User: How does a small protein cover a hydrophobic patch while also satisfying an exposed strand edge and the acidic side chains nearby? That is the problem posed by this site on a SnoaL-like domain-containing protein from Actinomycetes.

Target: MVGFAGLWSRDGIIEFPFATANYPQRVEGRDAIENYLCDYPDLADVQTINDQTVHNTTDPDVVVVEFEVAGVVVRTGRPYQMRYIAVVTARDSEITRYRDYWSPQAAAEAFGGLEEFSAALISGESNA

Starting minibinder: SKRRRFELSLDLVDVEEQVRELREIPGVSYEVDRERGILTVEVDSDDPRKINGLFLMMVLNYIRKRRR

In silico complex, binder last:
Amino acid sequence: MVGFAGLWSRDGIIEFPFATANYPQRVEGRDAIENYLCDYPDLADVQTINDQTVHNTTDPDVVVVEFEVAGVVVRTGRPYQMRYIAVVTARDSEITRYRDYWSPQAAAEAFGGLEEFSAALISGESNA
Amino acid sequence: SKRRRFELSLDLVDVEEQVRELREIPGVSYEVDRERGILTVEVDSDDPRKINGLFLMMVLNYIRKRRR
């Protein structure tokens, strides 16, 4: 299936527990998640995902994934490389919850600073 | 079109099942390196969401296998 729409539960949720106040704290519902995933490549062009480690939990539906992402910040052309932790819940062969842990400091540095990061989030159309 | 890639440890996946799913996806190629213990996946697509979708598929497949 193109775009992998069947991966998300209809009532699925992405959360950003370490994000700054001006970043979304969560995105609820399959349609909203797909829109979010459609839009973020205008900010960051992901080129590689590697170095994955998966940790089991006592809940068979929940795993913790560590991984590395490298790519390019679209607005500035700067290379970036960040490590993530995702706490992922799946039921009925669909993802129901994805908690996306990343360093806001590392994200801000990748965009050239906290002000640059905030500006990129608020306005994808506006030239800063 | 842009080429994107990810590498994953063969320890994380059932290689035969993972490769079978990858064959069904247009614009995706793969290479299994058993000596390094790595499956490399390359994505040749104008849709940058495809690499994220492949990562999520791997995670979902991992969870499903735990339940078996």

Expert: The structures and binding outcomes here are all predicted, not measured. The binder's first strand runs along the target's strand edge, with Arg5 and Glu7 making backbone hydrogen bonds. Its second helix lays Ile51, Phe55, Leu56, Val59 and Leu60 against hydrophobic target side chains. At one end, binder Lys2 and Arg4 form salt bridges with target Asp45; at the other, binder Arg67 pairs with target Asp61.

User: What does the first trial, Arg4Ile + Arg5Ser, do?

Expert: It underperforms the starting design in silico. Ile4 still touches target Gln47, but loses arginine's salt bridge to Asp45 and hydrogen bond to the Val46 backbone. Ser5 preserves the strand pairing. The lost polar contacts are a plausible cause, though either change could contribute.

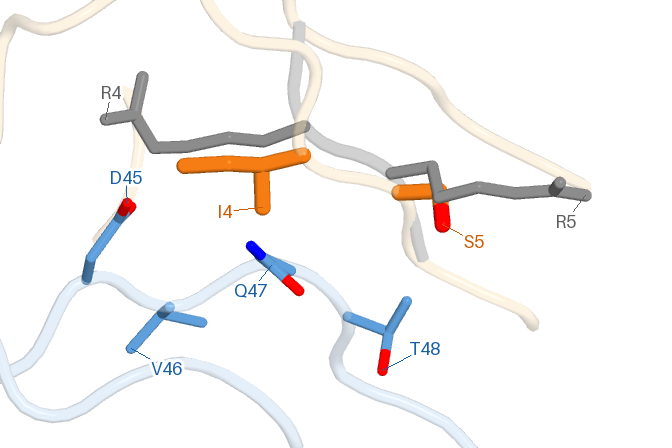
Arg4Ile + Arg5Ser is shown with old side chains in gray, new ones in orange, and target Asp45, Val46, Gln47 and Thr48 in blue. The close-ups each come from a single predicted structure, whose polar contacts are dashed; the text counts only contacts that most of the models share.

User: What about Leu60Phe + Arg66Met, in the second helix?

Expert: The pair is predicted to weaken binding greatly. Leu60 rests against target Leu7 and Ser93 through Ile95, while Arg66 hydrogen-bonds to target Asn56 and nearby backbone. Methionine cannot replace those bonds, but the variant cannot be placed reliably on the target, so its contacts are unknown.

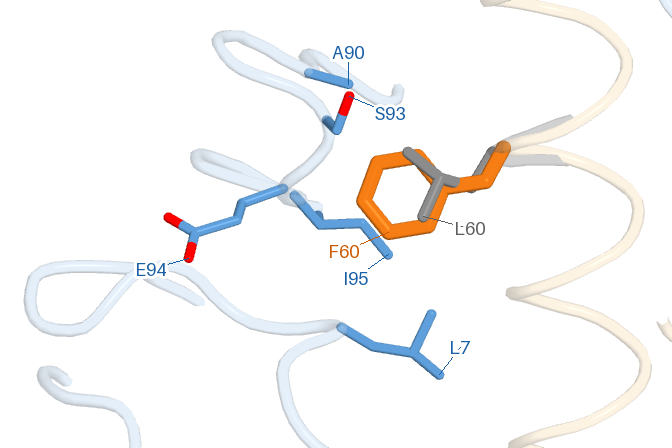
Leu60Phe is shown with target Leu7, Ala90, Ser93, Glu94 and Ile95.

User: How does Arg4Val + Leu60Thr fare?

Expert: It underperforms in silico. Val4 lies against target Val46 and Gln47 without arginine's polar bonds, and the smaller Thr60 reaches only target Ile95. Lost charge pairing and thinner hydrophobic cover may both matter.

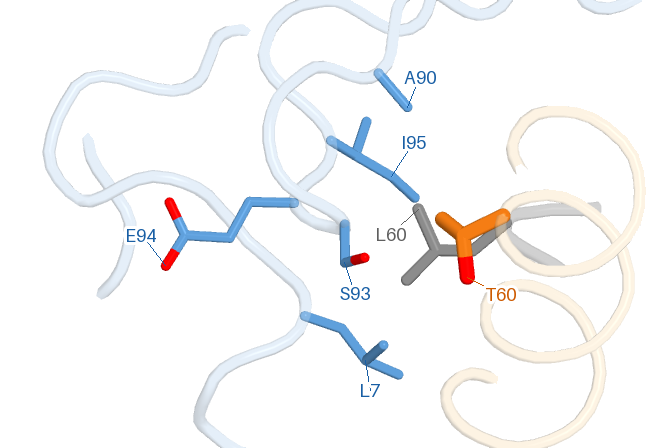
Leu60Thr appears among target Leu7, Ala90, Ser93, Glu94 and Ile95.

User: And Glu7Ile + Ile51Leu?

Expert: This trial outperforms the start in silico and becomes the current lead. On the strand, Ile7 keeps the backbone bonds to target Ile49 and Gln52 and adds contact with Asn50. In the helix, Leu51 retains target Val46 and Ile49 but leaves Thr48. Isoleucine generally suits strands and leucine helices, which may help, but neither change can be credited alone.

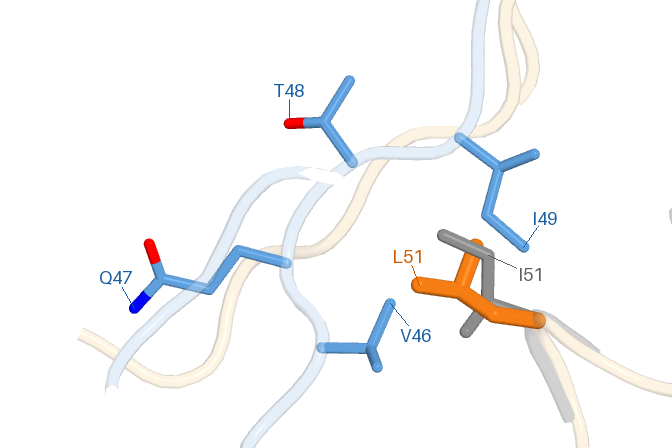
Ile51Leu is drawn beside target Val46, Gln47, Thr48 and Ile49.

User: What happens with Met58Tyr?

Expert: Predicted binding is essentially unchanged, so the current lead keeps methionine. Met58 leans from the helix onto target Gln52, whereas tyrosine only grazes Val54. The ring appears to find little extra surface to cover.

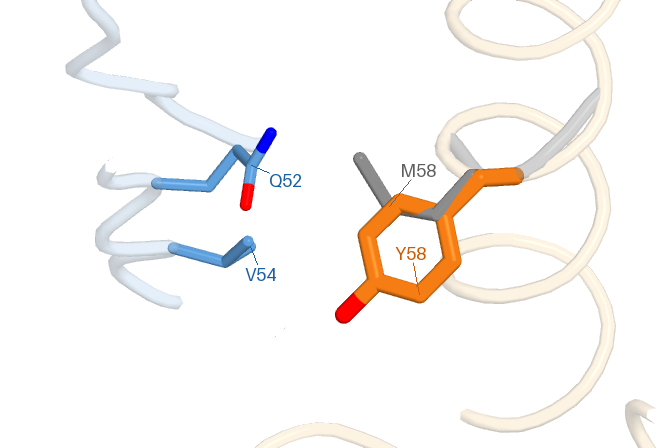
Met58Tyr is shown with target Gln52 and Val54.

User: What does Arg4Tyr + Asp47Phe do?

Expert: It is predicted to weaken binding. Tyr4 hydrogen-bonds to target Asp45 and lies along Val46 and Gln47, but cannot form a salt bridge. In a binder loop, Phe47 gives up aspartate's contact with target Met1 and finds no stable partner. The added aromatic surface apparently fails to repay these losses.

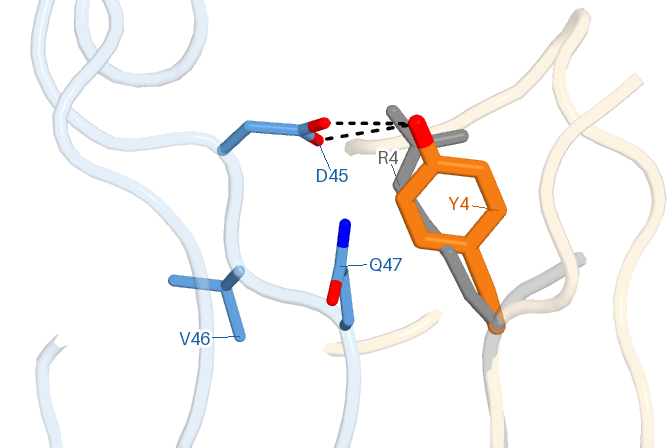
Arg4Tyr appears beside target Asp45, Val46 and Gln47.

User: How about Phe6Met, on the first strand?

Expert: This change is predicted to strengthen binding and joins the current lead. Phe6 sits against target Ile49, while Met6 only brushes Ile49 and Gln52. Elsewhere, binder Pro48, Arg49 and Leu51 gain contact with target Val46, Pro41 and Thr48, respectively, though other contacts disappear. A flexible side chain may let the helix settle differently; the local contacts alone do not explain the gain.

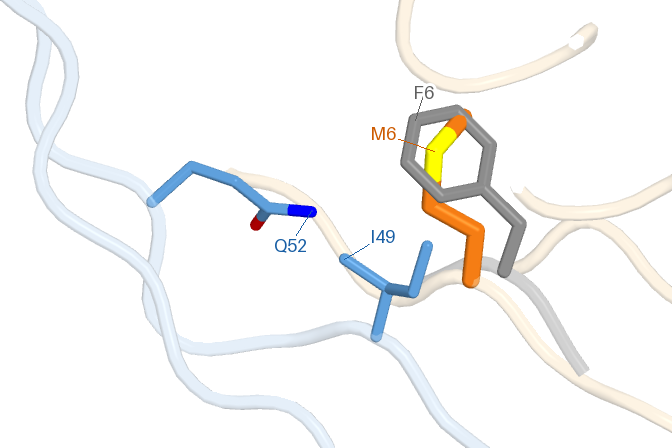
Phe6Met is drawn with target Ile49 and Gln52.

User: What comes of Leu51Ile + Phe55Met?

Expert: In silico, it underperforms the current lead. Ile51 keeps target Val46 and Ile49 but loses Gln47 and Thr48. Met55 keeps target Ile49 and Phe67 but no longer reaches Val65 or Tyr98. A broad ring probably fills this partly aromatic patch better, although that change is not tested alone.

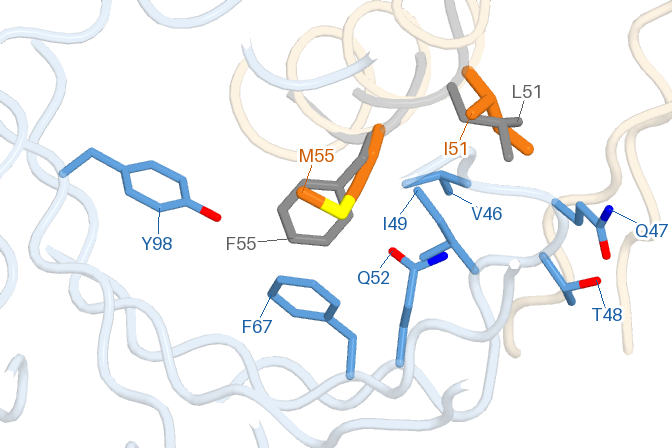
Leu51Ile + Phe55Met is shown with target Val46 through Ile49, Gln52, Phe67 and Tyr98.

User: And Arg4Lys + Leu12Glu?

Expert: Binding is predicted to weaken sharply. Lys4 reproduces arginine's contacts, including the salt bridge to target Asp45. In the binder loop, Leu12 covers target Gln52 and Val54, whereas Glu12 touches Thr53 instead. That suggests a cost for putting charge near a hydrophobic surface, without clearing lysine of a role.

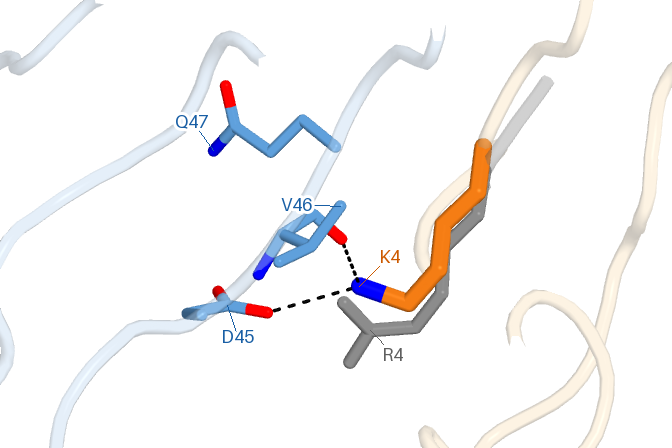
Arg4Lys appears with target Asp45, Val46 and Gln47.

User: How does Gly53Ile + Leu60Phe compare?

Expert: It underperforms by a wide margin in silico. Gly53 hardly reaches target Phe4 and Leu7, while Ile53 presses against Met1 and Phe4. Phe60 keeps leucine's partners and adds target Ala90. The extra contacts do not explain the result, though the bulkier helix may fit less comfortably.

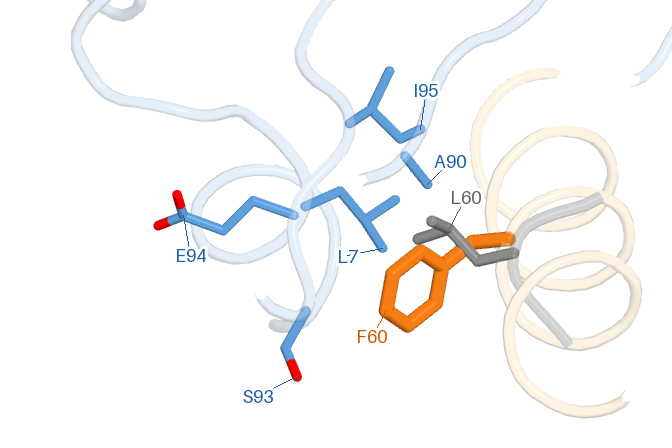
Leu60Phe is drawn among target Leu7, Ala90, Ser93, Glu94 and Ile95.

User: What about Leu8His + Ile63Leu?

Expert: The pair outperforms the current lead in silico, and both changes carry forward. His8 rests against target Gln52, which leucine only skims, and a polar ring may suit that amide better. Leu63 keeps target Val63 but loses Asp61 and Ala90. Binder Met6, Phe55 and Met57 also gain contact with target Ile49, Gln52 and Phe4, respectively, so the benefit may be spread across the interface.

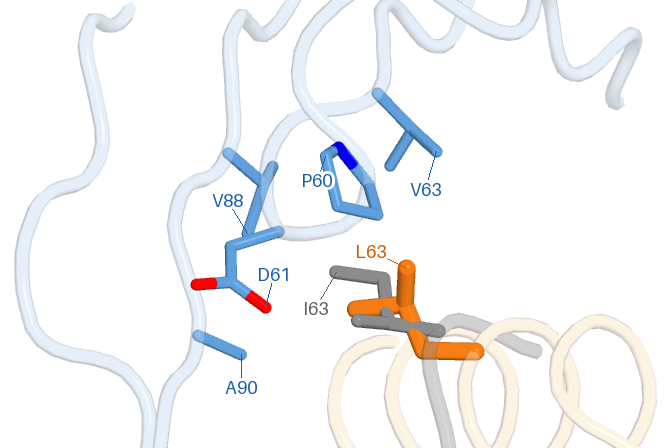
Ile63Leu is shown with target Pro60, Asp61, Val63, Val88 and Ala90.

User: What does Gly53Asp do?

Expert: It performs about the same in silico and is not kept. Asp53 meets target Phe4 and Leu7 more fully than glycine does, while binder Leu54 loses contact with target Phe4. These effects may cancel, and the position apparently has room for a short side chain.

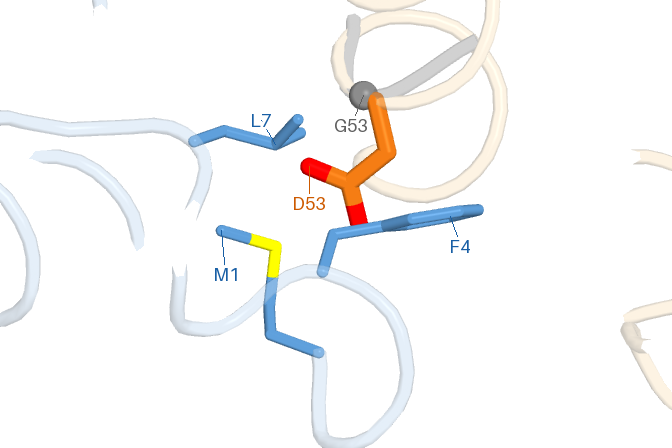
Gly53Asp appears beside target Met1, Phe4 and Leu7.

User: And Lys2Glu + Ile25Leu?

Expert: This trial is predicted to weaken binding. Glu2 loses lysine's salt bridge to target Asp45 and makes no lasting contact. Leu25, in a loop, keeps target Phe4 and adds Gly3. Reversing the charge near an aspartate seems the likelier cost.

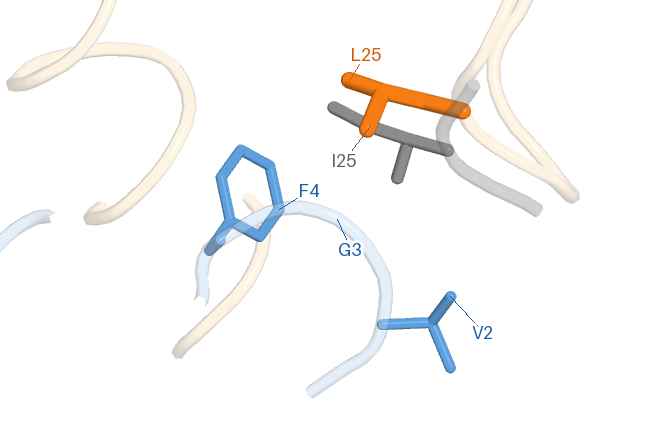
Ile25Leu is drawn with target Val2, Gly3 and Phe4.

User: How does Ile7Glu + His8Phe fare?

Expert: It underperforms the current lead in silico. Glu7 makes backbone hydrogen bonds to target Asn50 and Gln52, but lacks isoleucine's pairing with Ile49. Phe8 touches target Gln52, as histidine does. The strand may sit differently here, although glutamate does allow that pairing in the starting design.

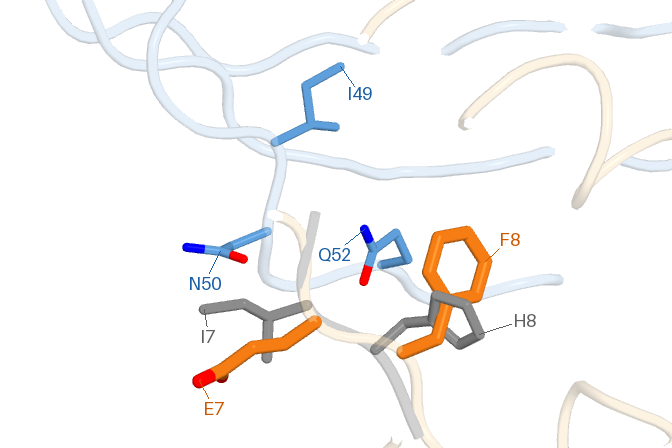
Ile7Glu + His8Phe is shown alongside target Ile49, Asn50 and Gln52.

User: What happens with Gly53Ile + Met57Ile?

Expert: These helix changes are predicted to weaken binding substantially. Ile53 contacts target Gly3 and Phe4, while Ile57 keeps target Leu7 but loses methionine's contact with Phe4. Both trials containing Ile53 fare very poorly, whereas aspartate is tolerated, so branching near the backbone may be unwelcome. Neither trial isolates it.

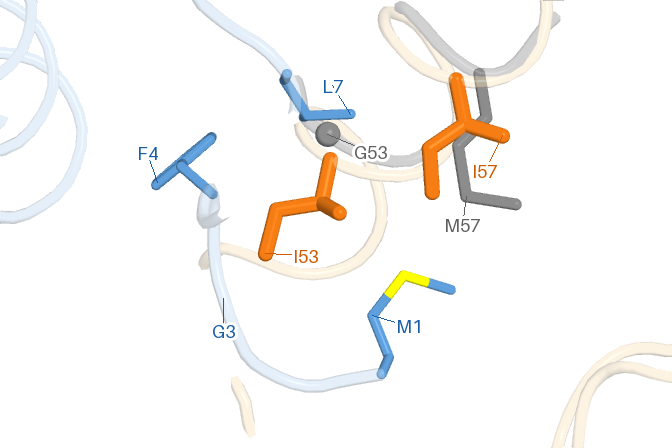
Gly53Ile + Met57Ile appears with target Met1, Gly3, Phe4 and Leu7.

User: What about Arg4Lys + Leu51Pro?

Expert: It underperforms heavily in silico. Leu51 spans target Val46 through Ile49, but Pro51 only grazes Val46 and Ile49. This time Lys4 merely brushes target Gln47, and neither it nor binder Lys2 pairs with target Asp45. Proline lacks a backbone amide hydrogen and may distort the helix, unsettling the neighboring strand.

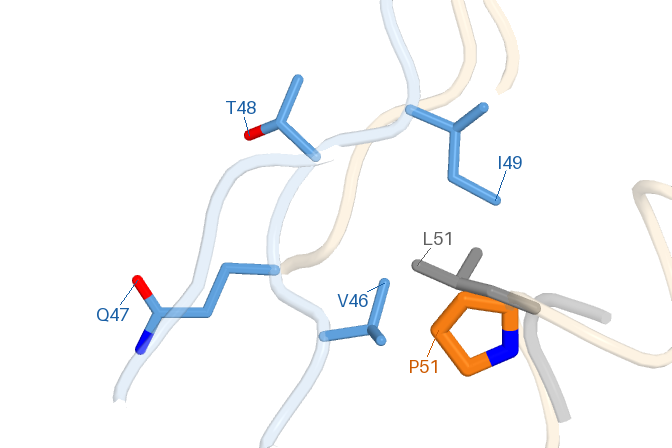
Leu51Pro is drawn beside target Val46, Gln47, Thr48 and Ile49.

User: And Arg67Phe, near the binder's C-terminus?

Expert: On its own, it is predicted to weaken binding greatly. Phe67 lies against target Pro60 and Asp61, but the salt bridge to Asp61 is gone. Binder Leu12 also loses target Gln52 and Val54. This acidic target loop appears to favor a positive partner over a nonpolar ring.

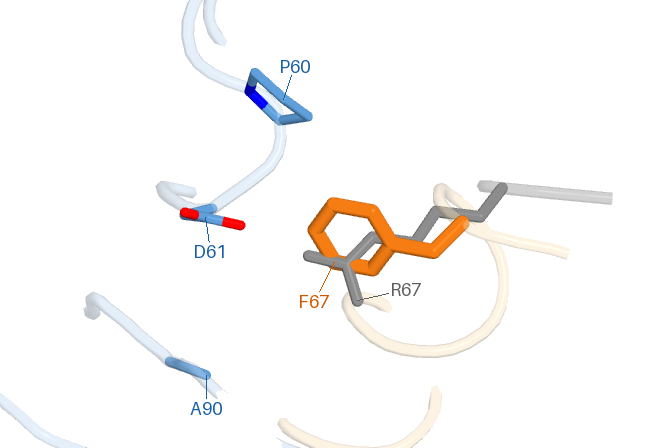
Arg67Phe is shown with target Pro60, Asp61 and Ala90.

User: How does Ile7Leu + Arg64Ile compare?

Expert: In silico, the pair markedly underperforms. Leu7 preserves backbone pairing with target Ile49, and Ile64 in the helix meets target Ser93, which arginine scarcely reaches. These local contacts do not account for the drop. Farther away, binder Leu12 loses target Gln52 and Val54, which may reflect a wider shift.

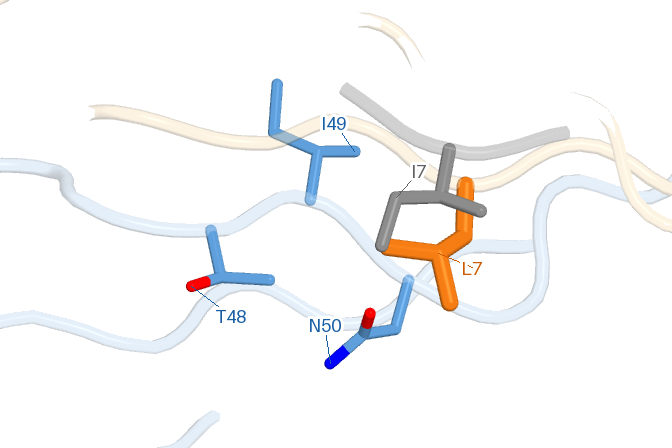
Ile7Leu appears alongside target Thr48, Ile49 and Asn50.

User: What does Arg5His do?

Expert: It is predicted to weaken binding by a large margin. His5 keeps the same backbone bonds to target Gln47 and Ile49, so strand pairing offers no explanation. Binder Leu12, Ile25 and Arg49 lose target Gln52, Phe4 and Leu37, respectively, suggesting that arginine matters indirectly. Its replacement could therefore also contribute to the Arg4Ile + Arg5Ser result.

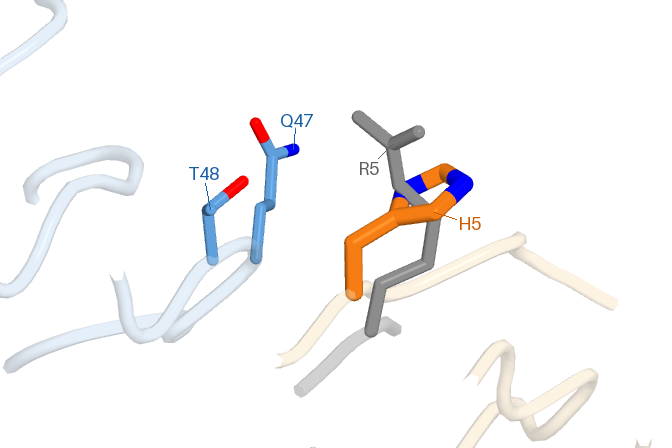
Arg5His is drawn with target Gln47 and Thr48.

User: Which design comes out best overall?

Expert: The one carrying Phe6Met + Glu7Ile + Leu8His + Ile51Leu + Ile63Leu. It far outperforms the start in silico, and its interface is predicted with confidence.

Final minibinder: SKRRRMIHSLDLVDVEEQVRELREIPGVSYEVDRERGILTVEVDSDDPRKLNGLFLMMVLNYLRKRRR

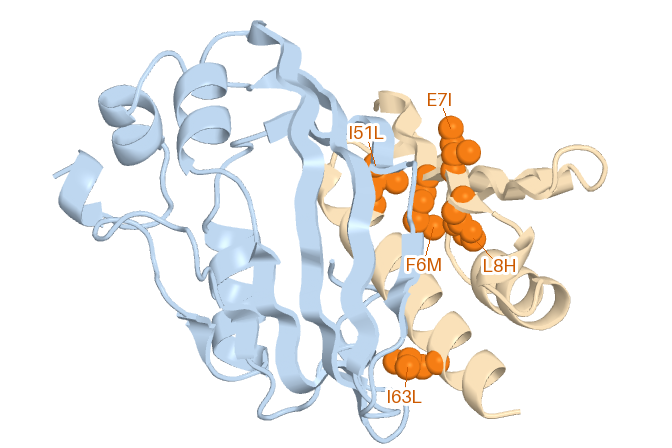
The whole final complex is shown with the target in pale blue, the binder in pale orange, and side chains that differ from the start as orange spheres.

User: What does this target want from a binder?

Expert: The predictions favor a paired strand and a hydrophobic helix face, with positive charge at both ends. Binder Lys2 and Arg4 meet target Asp45, and binder Arg67 meets target Asp61, the only one of these salt bridges probed by a lone change. Along the binder strand, positions 5 and 7 supply backbone pairing with target Gln47 and Ile49. The preferred run is Arg5, flexible Met6, branched Ile7 and polar His8, though the last two arrive alongside other changes. Just beyond, nonpolar Leu12 covers target Gln52 and Val54.

On the binder helix, the favored design places Leu51 against the target's strand edge, aromatic Phe55 against target Phe67 and Tyr98, and Leu56, Met57, Val59, Leu60 and Leu63 across the adjoining hydrophobic surface. Binder Tyr62 and Arg66 add hydrogen bonds to target Asn56 and the Thr57 backbone, respectively.

The predictions argue against histidine at binder position 5 and against removing the flanking positive charges. With less certainty, because the changes come in pairs, they also disfavor glutamate at 12, proline at 51, isoleucine at 53, methionine at 55, and phenylalanine or threonine at 60. Extra hydrophobic contact is no dependable route to stronger predicted binding, especially when it costs a salt bridge.